# Editing a nanobody against an SRPBCC domain-containing protein

The target is an SRPBCC domain-containing protein from *Galactobacter valiniphilus*: MVSTATCPDQITLSVTLSSTPERVWHALTTGRARWWSNMRFEPHAGAVLHETWVDHAGVTHESSGTVTLADPDRRLGFDWIDDGWEAPLTVEFVLTPATHGTQLFLVESGFSALADGARLHGEHRDGWMEHLGRLERAAAAAA

The starting binder is a 113-residue nanobody: DVQLVESGGGLVQPGGSLRLSCAASESIAGFNFMAWYRQGPGEQRELVAVISNIGFTYYADSVKGRFTISRDNAKNMVYLLMSNLRPEDTAVYYCNRANEEPWGQGTQVTVSS

Modelled complex:
């Protein structure tokens, strides 16, 4: 039997933020500790990225990666890999001015190369929704 | 530097339709997002629509249901089909790789009876 279940390769999300692209950029980079404290990287291409997280059983895990693009106020990109993934995933944020704020677009790609990609796709989509809510509040609070 | 050239604007009556075209000097297949913006007289440039490389679309509330963005990666073209045009849609329309300098000349759309 050939599996007809295909893992979507990408997550694409968009949110409207009331803050300017500059404030959103600050929250994504130098202000990130307020809302995503376990993610560490400097905002320049080539910088090493580390994230620590604790699973339901209380076990600590690390993700690692590299910042691939850092265009202030406009675009941030990185790749990352967690233990158990066969290949890294890539992430890009795009910030564009919108009426009275910023429209943020996010893409994460590479799930089809992962054995557990369908499950991870769902988990990451939920996680990004939560993170983007925290980002919105952090960017607004910096005012 | 990719160059983006907008065309297809013109004068149209309220309720009319236009299709804007954006020709890219290089392949756009690898661009995650392409977008249309517009700038009315004395106003700031505003986002109108976005399309991703896999077909995700976003529309500003003011144009939702009336405008359709599309892309043809084989022809390096991005389109904006505008229907049921209103006077407030009057603006210079710009194609862009989602807020990236430089901007093109744009194409003027004027909706007037």
């Amino acid at each position: 039997m050939v599996s007809t279940a295909t893992c979507p390769d990408q997550i694409t999300l968009s949110v409207t933020l009331s803050s300017t692209p500059e404030r959103v950029w600050h929250a994504l980079t130098t202000g990130r500790a307020r809302w995503w404290s376990n993610m560490r990287f400097e905002p320049h291409a080539g910088a090493v990225l580390h994230e620590t997280w604790v699973d339901h059983a209380g076990v600590t895990h690390e993700s690692s990666g590299t910042v691939t693009l850092a265009d202030p106020d406009r675009r941030l990109g990185f790749d990352w890999i967690d233990d158990g993934w066969e290949a890294p995933l890539t992430v890009e944020f795009v910030l564009t001015p919108a009426t009275h704020g910023t429209q943020l677009f996010l893409v994460e790609s590479g799930f089809s190369a992962l054995a557990d990609g369908a499950r991870l796709h769902g988990e990451h989509r939920d996680g990004w929704m939560e993170h983007l809510g925290r980002l919105e509040r952090a960017a607004a609070a910096a005012a | 530097d990719v160059q983006l050239v907008e065309s297809g604007g013109g004068l149209v009556q309220p309720g009319g339709s236009l299709r804007l075209s954006c020709a890219a000097s290089e392949s756009i297949a690898g661009f995650n997002f392409m977008a249309w913006y517009r700038q009315g007289p004395g106003e700031q440039r505003e986002l109108v629509a976005v399309i991703s490389n896999i077909g995700f679309t976003y529309y500003a509330d003011s144009v939702k249901g009336r405008f359709t963005i599309s892309r043809d990666n084989a022809k390096n073209m991005v389109y904006l089909l505008m229907s049921n045009l209103r006077p407030e849609d009057t603006a210079v329309y710009y194609c862009n790789r989602a807020n990236e300098e430089p901007w093109g000349q744009g194409t003027q759309v004027t909706v007037s009876s």

The site lies mainly on the target's β-strands. Target Val94, Phe105 and Val107 form a hydrophobic patch, accompanied by polar Gln10, Thr12, Ser14, Thr96 and Gln103 and by charged residues including Arg74, Arg75 and Glu92. The binder covers the patch with its CDR1 and CDR2 loops and framework Leu47, while CDR3 reaches target Arg75 and Leu95.

Residues are numbered sequentially along each chain, not by an antibody scheme. Each mutant is made from, and compared with, the best design so far, called the incumbent. All structures and effects on binding are computational predictions, not measurements.

## CDR1 and CDR2 over the strands

The p.Ser52Asp substitution is predicted to reduce affinity for the target sharply. Binder Ser52, in CDR2, has no persistent target contact, yet with aspartate the nanobody cannot be placed reliably. Lost contacts do not explain this, though a charge may be costly so near the interface.

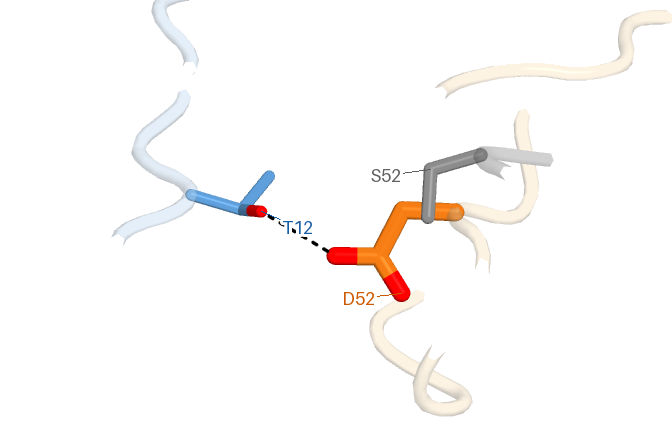
The p.Ser52Asp edit beside target Thr12, with the old side chain gray, the new one orange and the target blue. Only one of the repeated predictions is pictured each time, with dashes for its possible hydrogen bonds; some don't hold up in repeat predictions, and the text doesn't count them.

One would expect the p.Phe33Ile mutant to bind much more weakly than the incumbent. In CDR1, Phe33 rests against target Thr12, Phe105 and Val107, whereas the mutant has no convincing binding mode. Isoleucine is also hydrophobic, so the ring's breadth and shape probably matter.

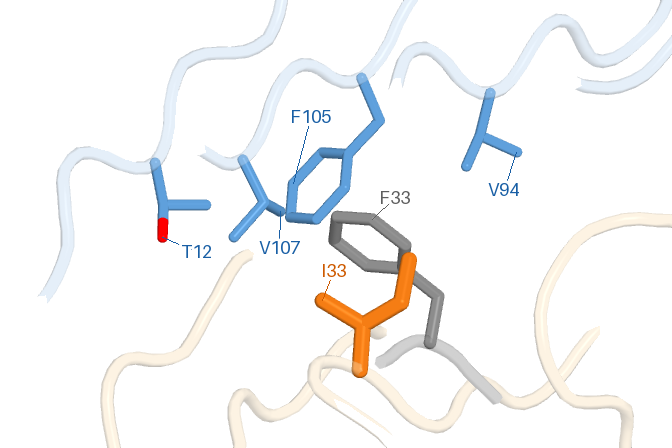
The p.Phe33Ile edit with target Thr12, Val94, Phe105 and Val107.

With p.Asn32Asp, the design likely ranks far below the incumbent as a binder. Asn32 of CDR1 hydrogen-bonds to target Glu92 and lies against Val107, while the mutant's placement is uncertain. Aspartate keeps the shape but lacks the amide donor, and presumably repels the glutamate.

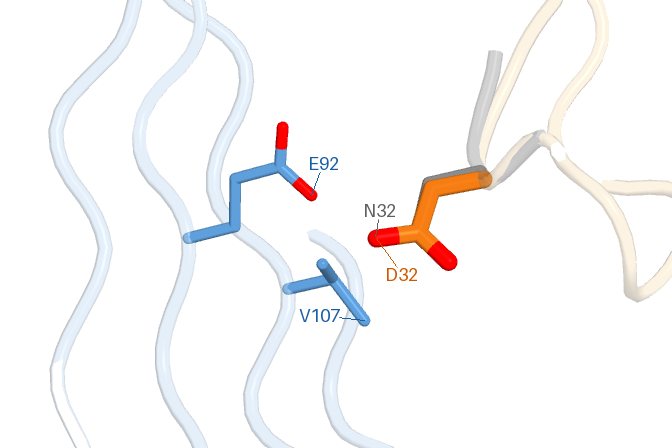
The p.Asn32Asp mutant laid onto the incumbent's pose, with target Glu92 and Val107.

## Polar contacts across the loops

Together, p.Asn32Phe and p.Arg97Gly are predicted to reduce affinity greatly. Glycine removes a CDR3 positive charge near target Arg75, but may loosen the loop, and phenylalanine cannot hydrogen-bond to target Glu92. No dependable complex emerges, and the two effects cannot be separated.

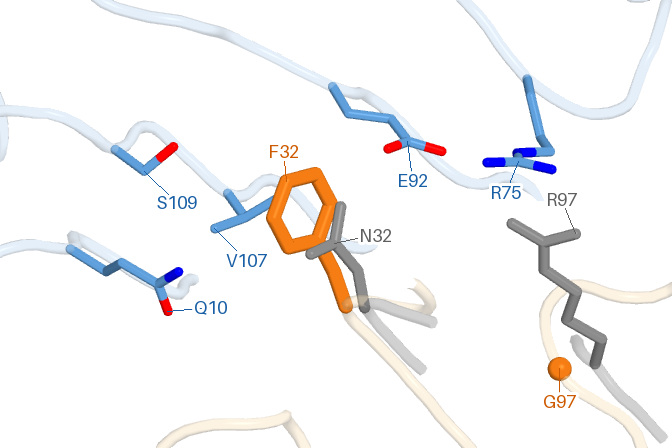
The p.Asn32Phe and p.Arg97Gly edits with target Gln10, Arg75, Glu92, Val107 and Ser109.

The mutant combining p.Tyr58Val and p.Asn99Trp is expected to bind far more weakly than the incumbent. Tyr58 of CDR2 lies on target Gln103 and Phe105 and hydrogen-bonds to the former, while Asn99 of CDR3 bonds to the backbone of target Leu95. The mutant has no trustworthy pose, which could reflect the lost ring, the lost amide or tryptophan's bulk.

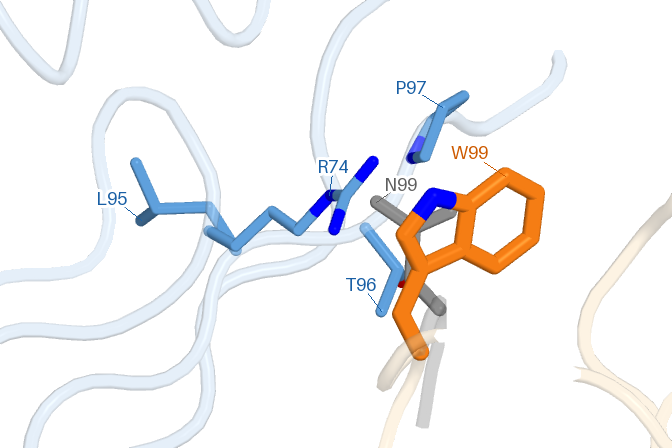
The p.Asn99Trp edit with target Arg74, Leu95, Thr96 and Pro97.

With p.Asn32Tyr, the design likely ranks below the incumbent as a binder. Its position on the target is unresolved. Tyrosine can donate a hydrogen bond, but its long, rigid side chain probably cannot reproduce asparagine's fit against target Glu92 and Val107. The starting design remains the incumbent.

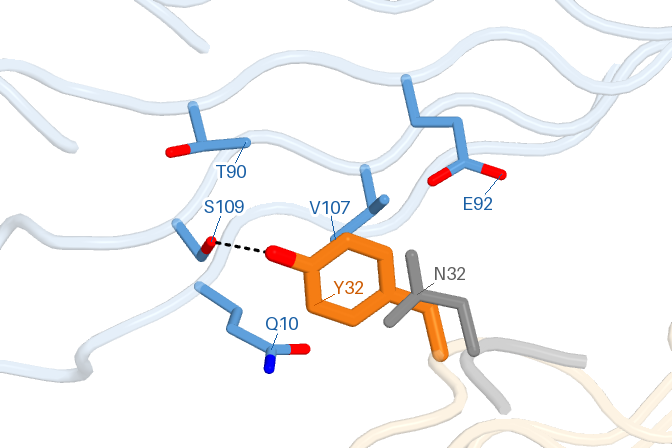
The p.Asn32Tyr edit with target Gln10, Thr90, Glu92, Val107 and Ser109.

## CDR2 and the target's glutamines

The paired p.Ile54Val and p.Tyr58Phe substitutions enhance predicted affinity, and both are carried forward. Binder Val54 touches target Gln10 as isoleucine does. Binder Phe58 keeps the ring against target Gln103 and Phe105 but gives up the hydrogen bond to Gln103. That bond appears dispensable here, although the contacts neither explain the gain nor assign it to one edit.

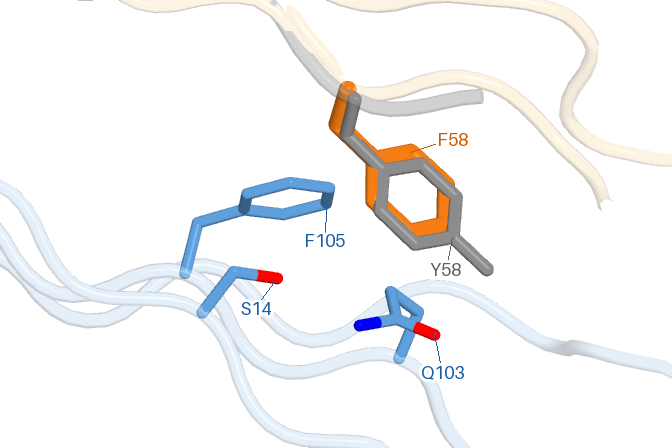
The p.Tyr58Phe edit with target Ser14, Gln103 and Phe105.

## CDR3 and the target's arginines

One would expect the p.Glu100Asp mutant to bind more tightly, and it becomes the incumbent. Binder Glu100 forms a salt bridge with target Arg75; the shorter aspartate pairs with Arg74 instead, despite approaching the like charge of target Asp71. The backbone of binder Ala98 also gains a hydrogen bond to target Arg75, suggesting that the shorter acid lets the loop settle better.

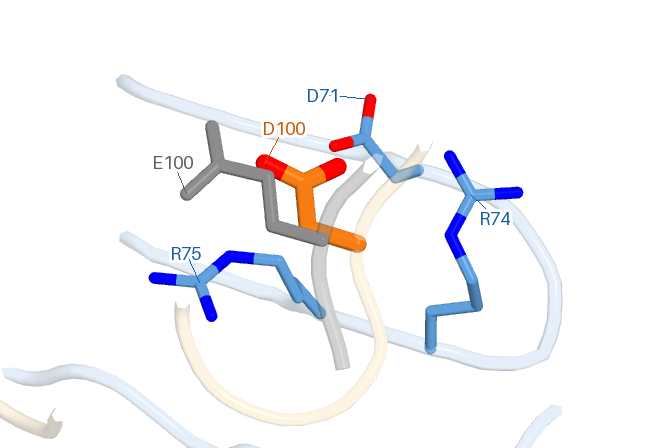
The p.Glu100Asp edit with target Asp71, Arg74 and Arg75.

## The aromatic cluster and its surroundings

With p.Phe33Tyr and p.Asp100Ala, the design likely ranks far below the incumbent as a binder. In the incumbent, Phe33 sits on target Thr12, Val94, Phe105 and Val107, and Asp100 pairs with target Arg74. The mutant finds no reliable placement. Burying a hydroxyl in the hydrophobic patch, deleting the salt bridge, or both may be responsible.

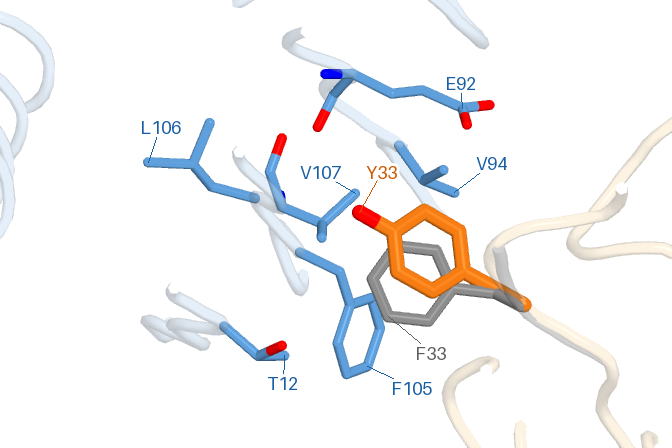
The p.Phe33Tyr edit, laid onto the incumbent's pose, with target residues including Thr12, Val94, Phe105 and Val107.

Combining p.Asn32Leu with p.Phe56Trp strongly reduces modelled affinity. In CDR2, Trp56 covers target Thr12, Ser14 and Phe105 just as phenylalanine does. Binder Leu32 touches target Glu92 and Val107 but offers no hydrogen bond. Farther away, binder Arg97 and Ala98 lose their backbone bonds to target Arg75, while binder Asp100 gains a salt bridge to it. The pair may therefore shift how the whole nanobody sits.

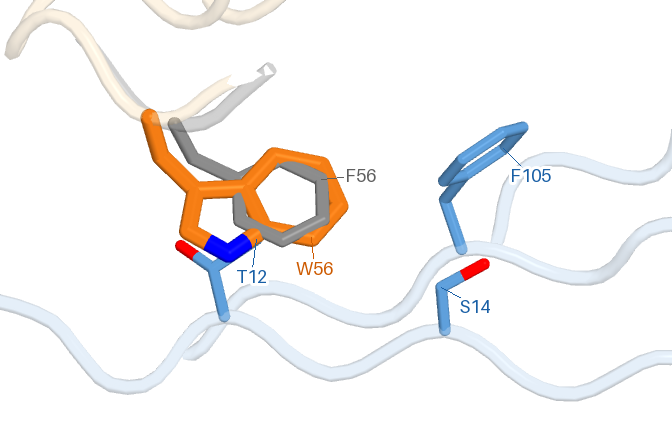
The p.Phe56Trp edit with target Thr12, Ser14 and Phe105.

The mutant carrying p.Asn32Lys and p.Phe58Tyr is expected to bind much more weakly than the incumbent. Although opposite in charge to target Glu92, Lys32 hydrogen-bonds to target Ser109 instead, still touching Val107. Binder Tyr58 regains its bond to target Gln103, but binder Tyr37 loses its packing against target Thr96, and binder Ala98 its bond to target Arg75. Since the starting design tolerates Tyr58, lysine is the likelier cause, though it is not tested alone.

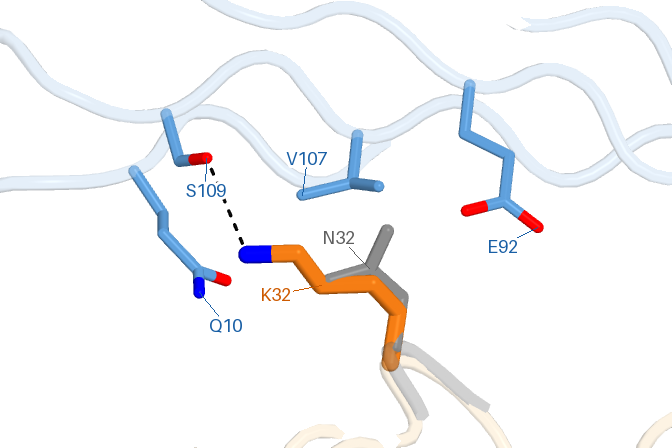
The p.Asn32Lys edit with target Gln10, Glu92, Val107 and Ser109.

With p.Asn32Pro and p.Phe56Tyr, the design likely falls far below the incumbent as a binder. No well-defined complex results. Proline cannot donate a hydrogen bond to target Glu92 and constrains the CDR1 backbone, while tyrosine adds a hydroxyl to the ring that meets target Thr12, Ser14 and Phe105. Either could disturb the fit.

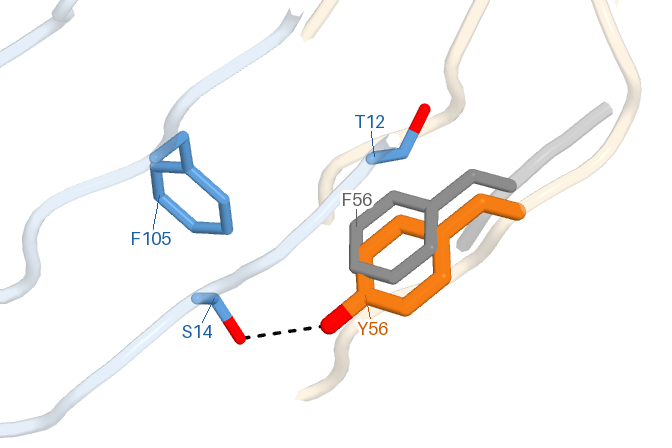
The p.Phe56Tyr edit with target Thr12, Ser14 and Phe105.

## The strands bearing target Thr96 and Phe105

The p.Ala98Val substitution is predicted to enhance affinity and is carried forward. Val98 of CDR3 keeps the backbone bond to target Arg75 and adds packing against target Val94 and Thr96, plausibly filling space that alanine leaves empty. Binder Asp100 gains a salt bridge to target Arg75, and the charge of binder Arg97 no longer lies close to that arginine. Framework Tyr37 and Leu47 stop packing against target Thr96, apparently an affordable loss.

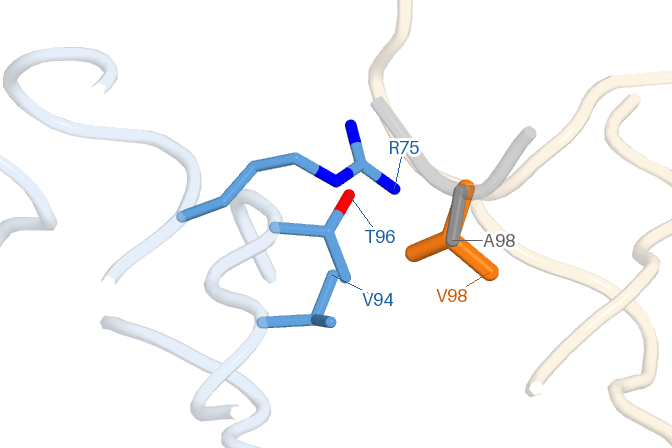
The p.Ala98Val edit with target Arg75, Val94 and Thr96.

One would expect the p.Phe58Gly mutant to bind far more weakly than the new incumbent. Glycine removes the ring that lies on target Gln103 and Phe105, and the binding mode becomes uncertain. This single edit suggests that the ring matters, although added backbone flexibility may contribute.

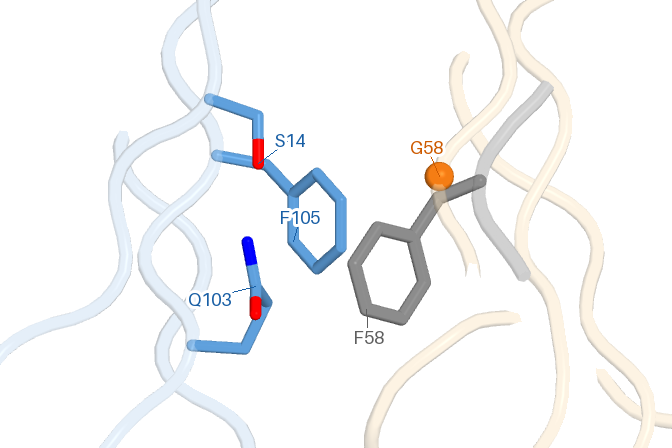
The p.Phe58Gly edit with target Ser14, Gln103 and Phe105.

With p.Asn99Arg, the design likely ranks far below the incumbent as a binder. Binder Asn99 touches target Arg74 and Thr96, hydrogen-bonds to the target Leu95 backbone, and bonds through its own backbone to Arg74. Arginine keeps the packing and reaches target Pro97 and the Asp73 backbone, but loses both original bonds and brings positive charge beside Arg74. Binder Arg97 and Val98 also lose their backbone bonds to target Arg75, so bulk and repulsion probably displace the loop.

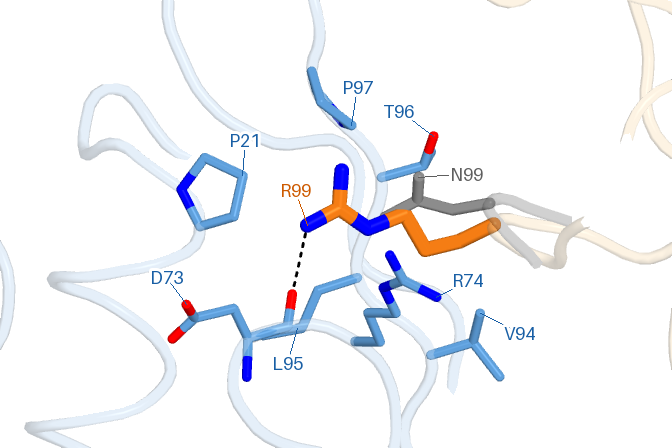
The p.Asn99Arg edit with target residues including Asp73, Arg74, Leu95, Thr96 and Pro97.

## The whole interface

The best design carries p.Ile54Val, p.Tyr58Phe, p.Ala98Val and p.Glu100Asp. Its interface is confidently modelled, and it is predicted to bind far better than the starting nanobody.

Its sequence is: DVQLVESGGGLVQPGGSLRLSCAASESIAGFNFMAWYRQGPGEQRELVAVISNVGFTFYADSVKGRFTISRDNAKNMVYLLMSNLRPEDTAVYYCNRVNDEPWGQGTQVTVSS

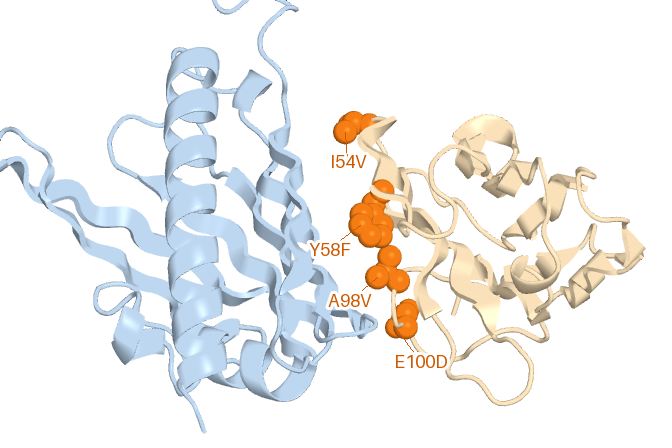
The final complex, with the target pale blue, the binder pale orange and the side chains that differ from the start as orange spheres.

Over the strands around target Phe105, the predictions favor phenylalanines at binder positions 33, 56 and 58, supported by Leu47 and Val50, with Val54 against target Gln10. The evidence for rings is most direct at 33 and 58, since 56 changes only in paired edits. At binder position 32 they favor asparagine, a compact, neutral donor to target Glu92.

In CDR3, they favor a small branched hydrophobe, valine, at 98, asparagine at 99 and the short acid aspartate at 100, with the loop's backbone bonded to target Arg74 and Arg75. A salt bridge to Arg75 does not suffice, since poorly ranked mutants also make it.

The predictions argue against replacing binder Asn32, removing the rings at 33 or 58, or placing aspartate at 52 or arginine at 99.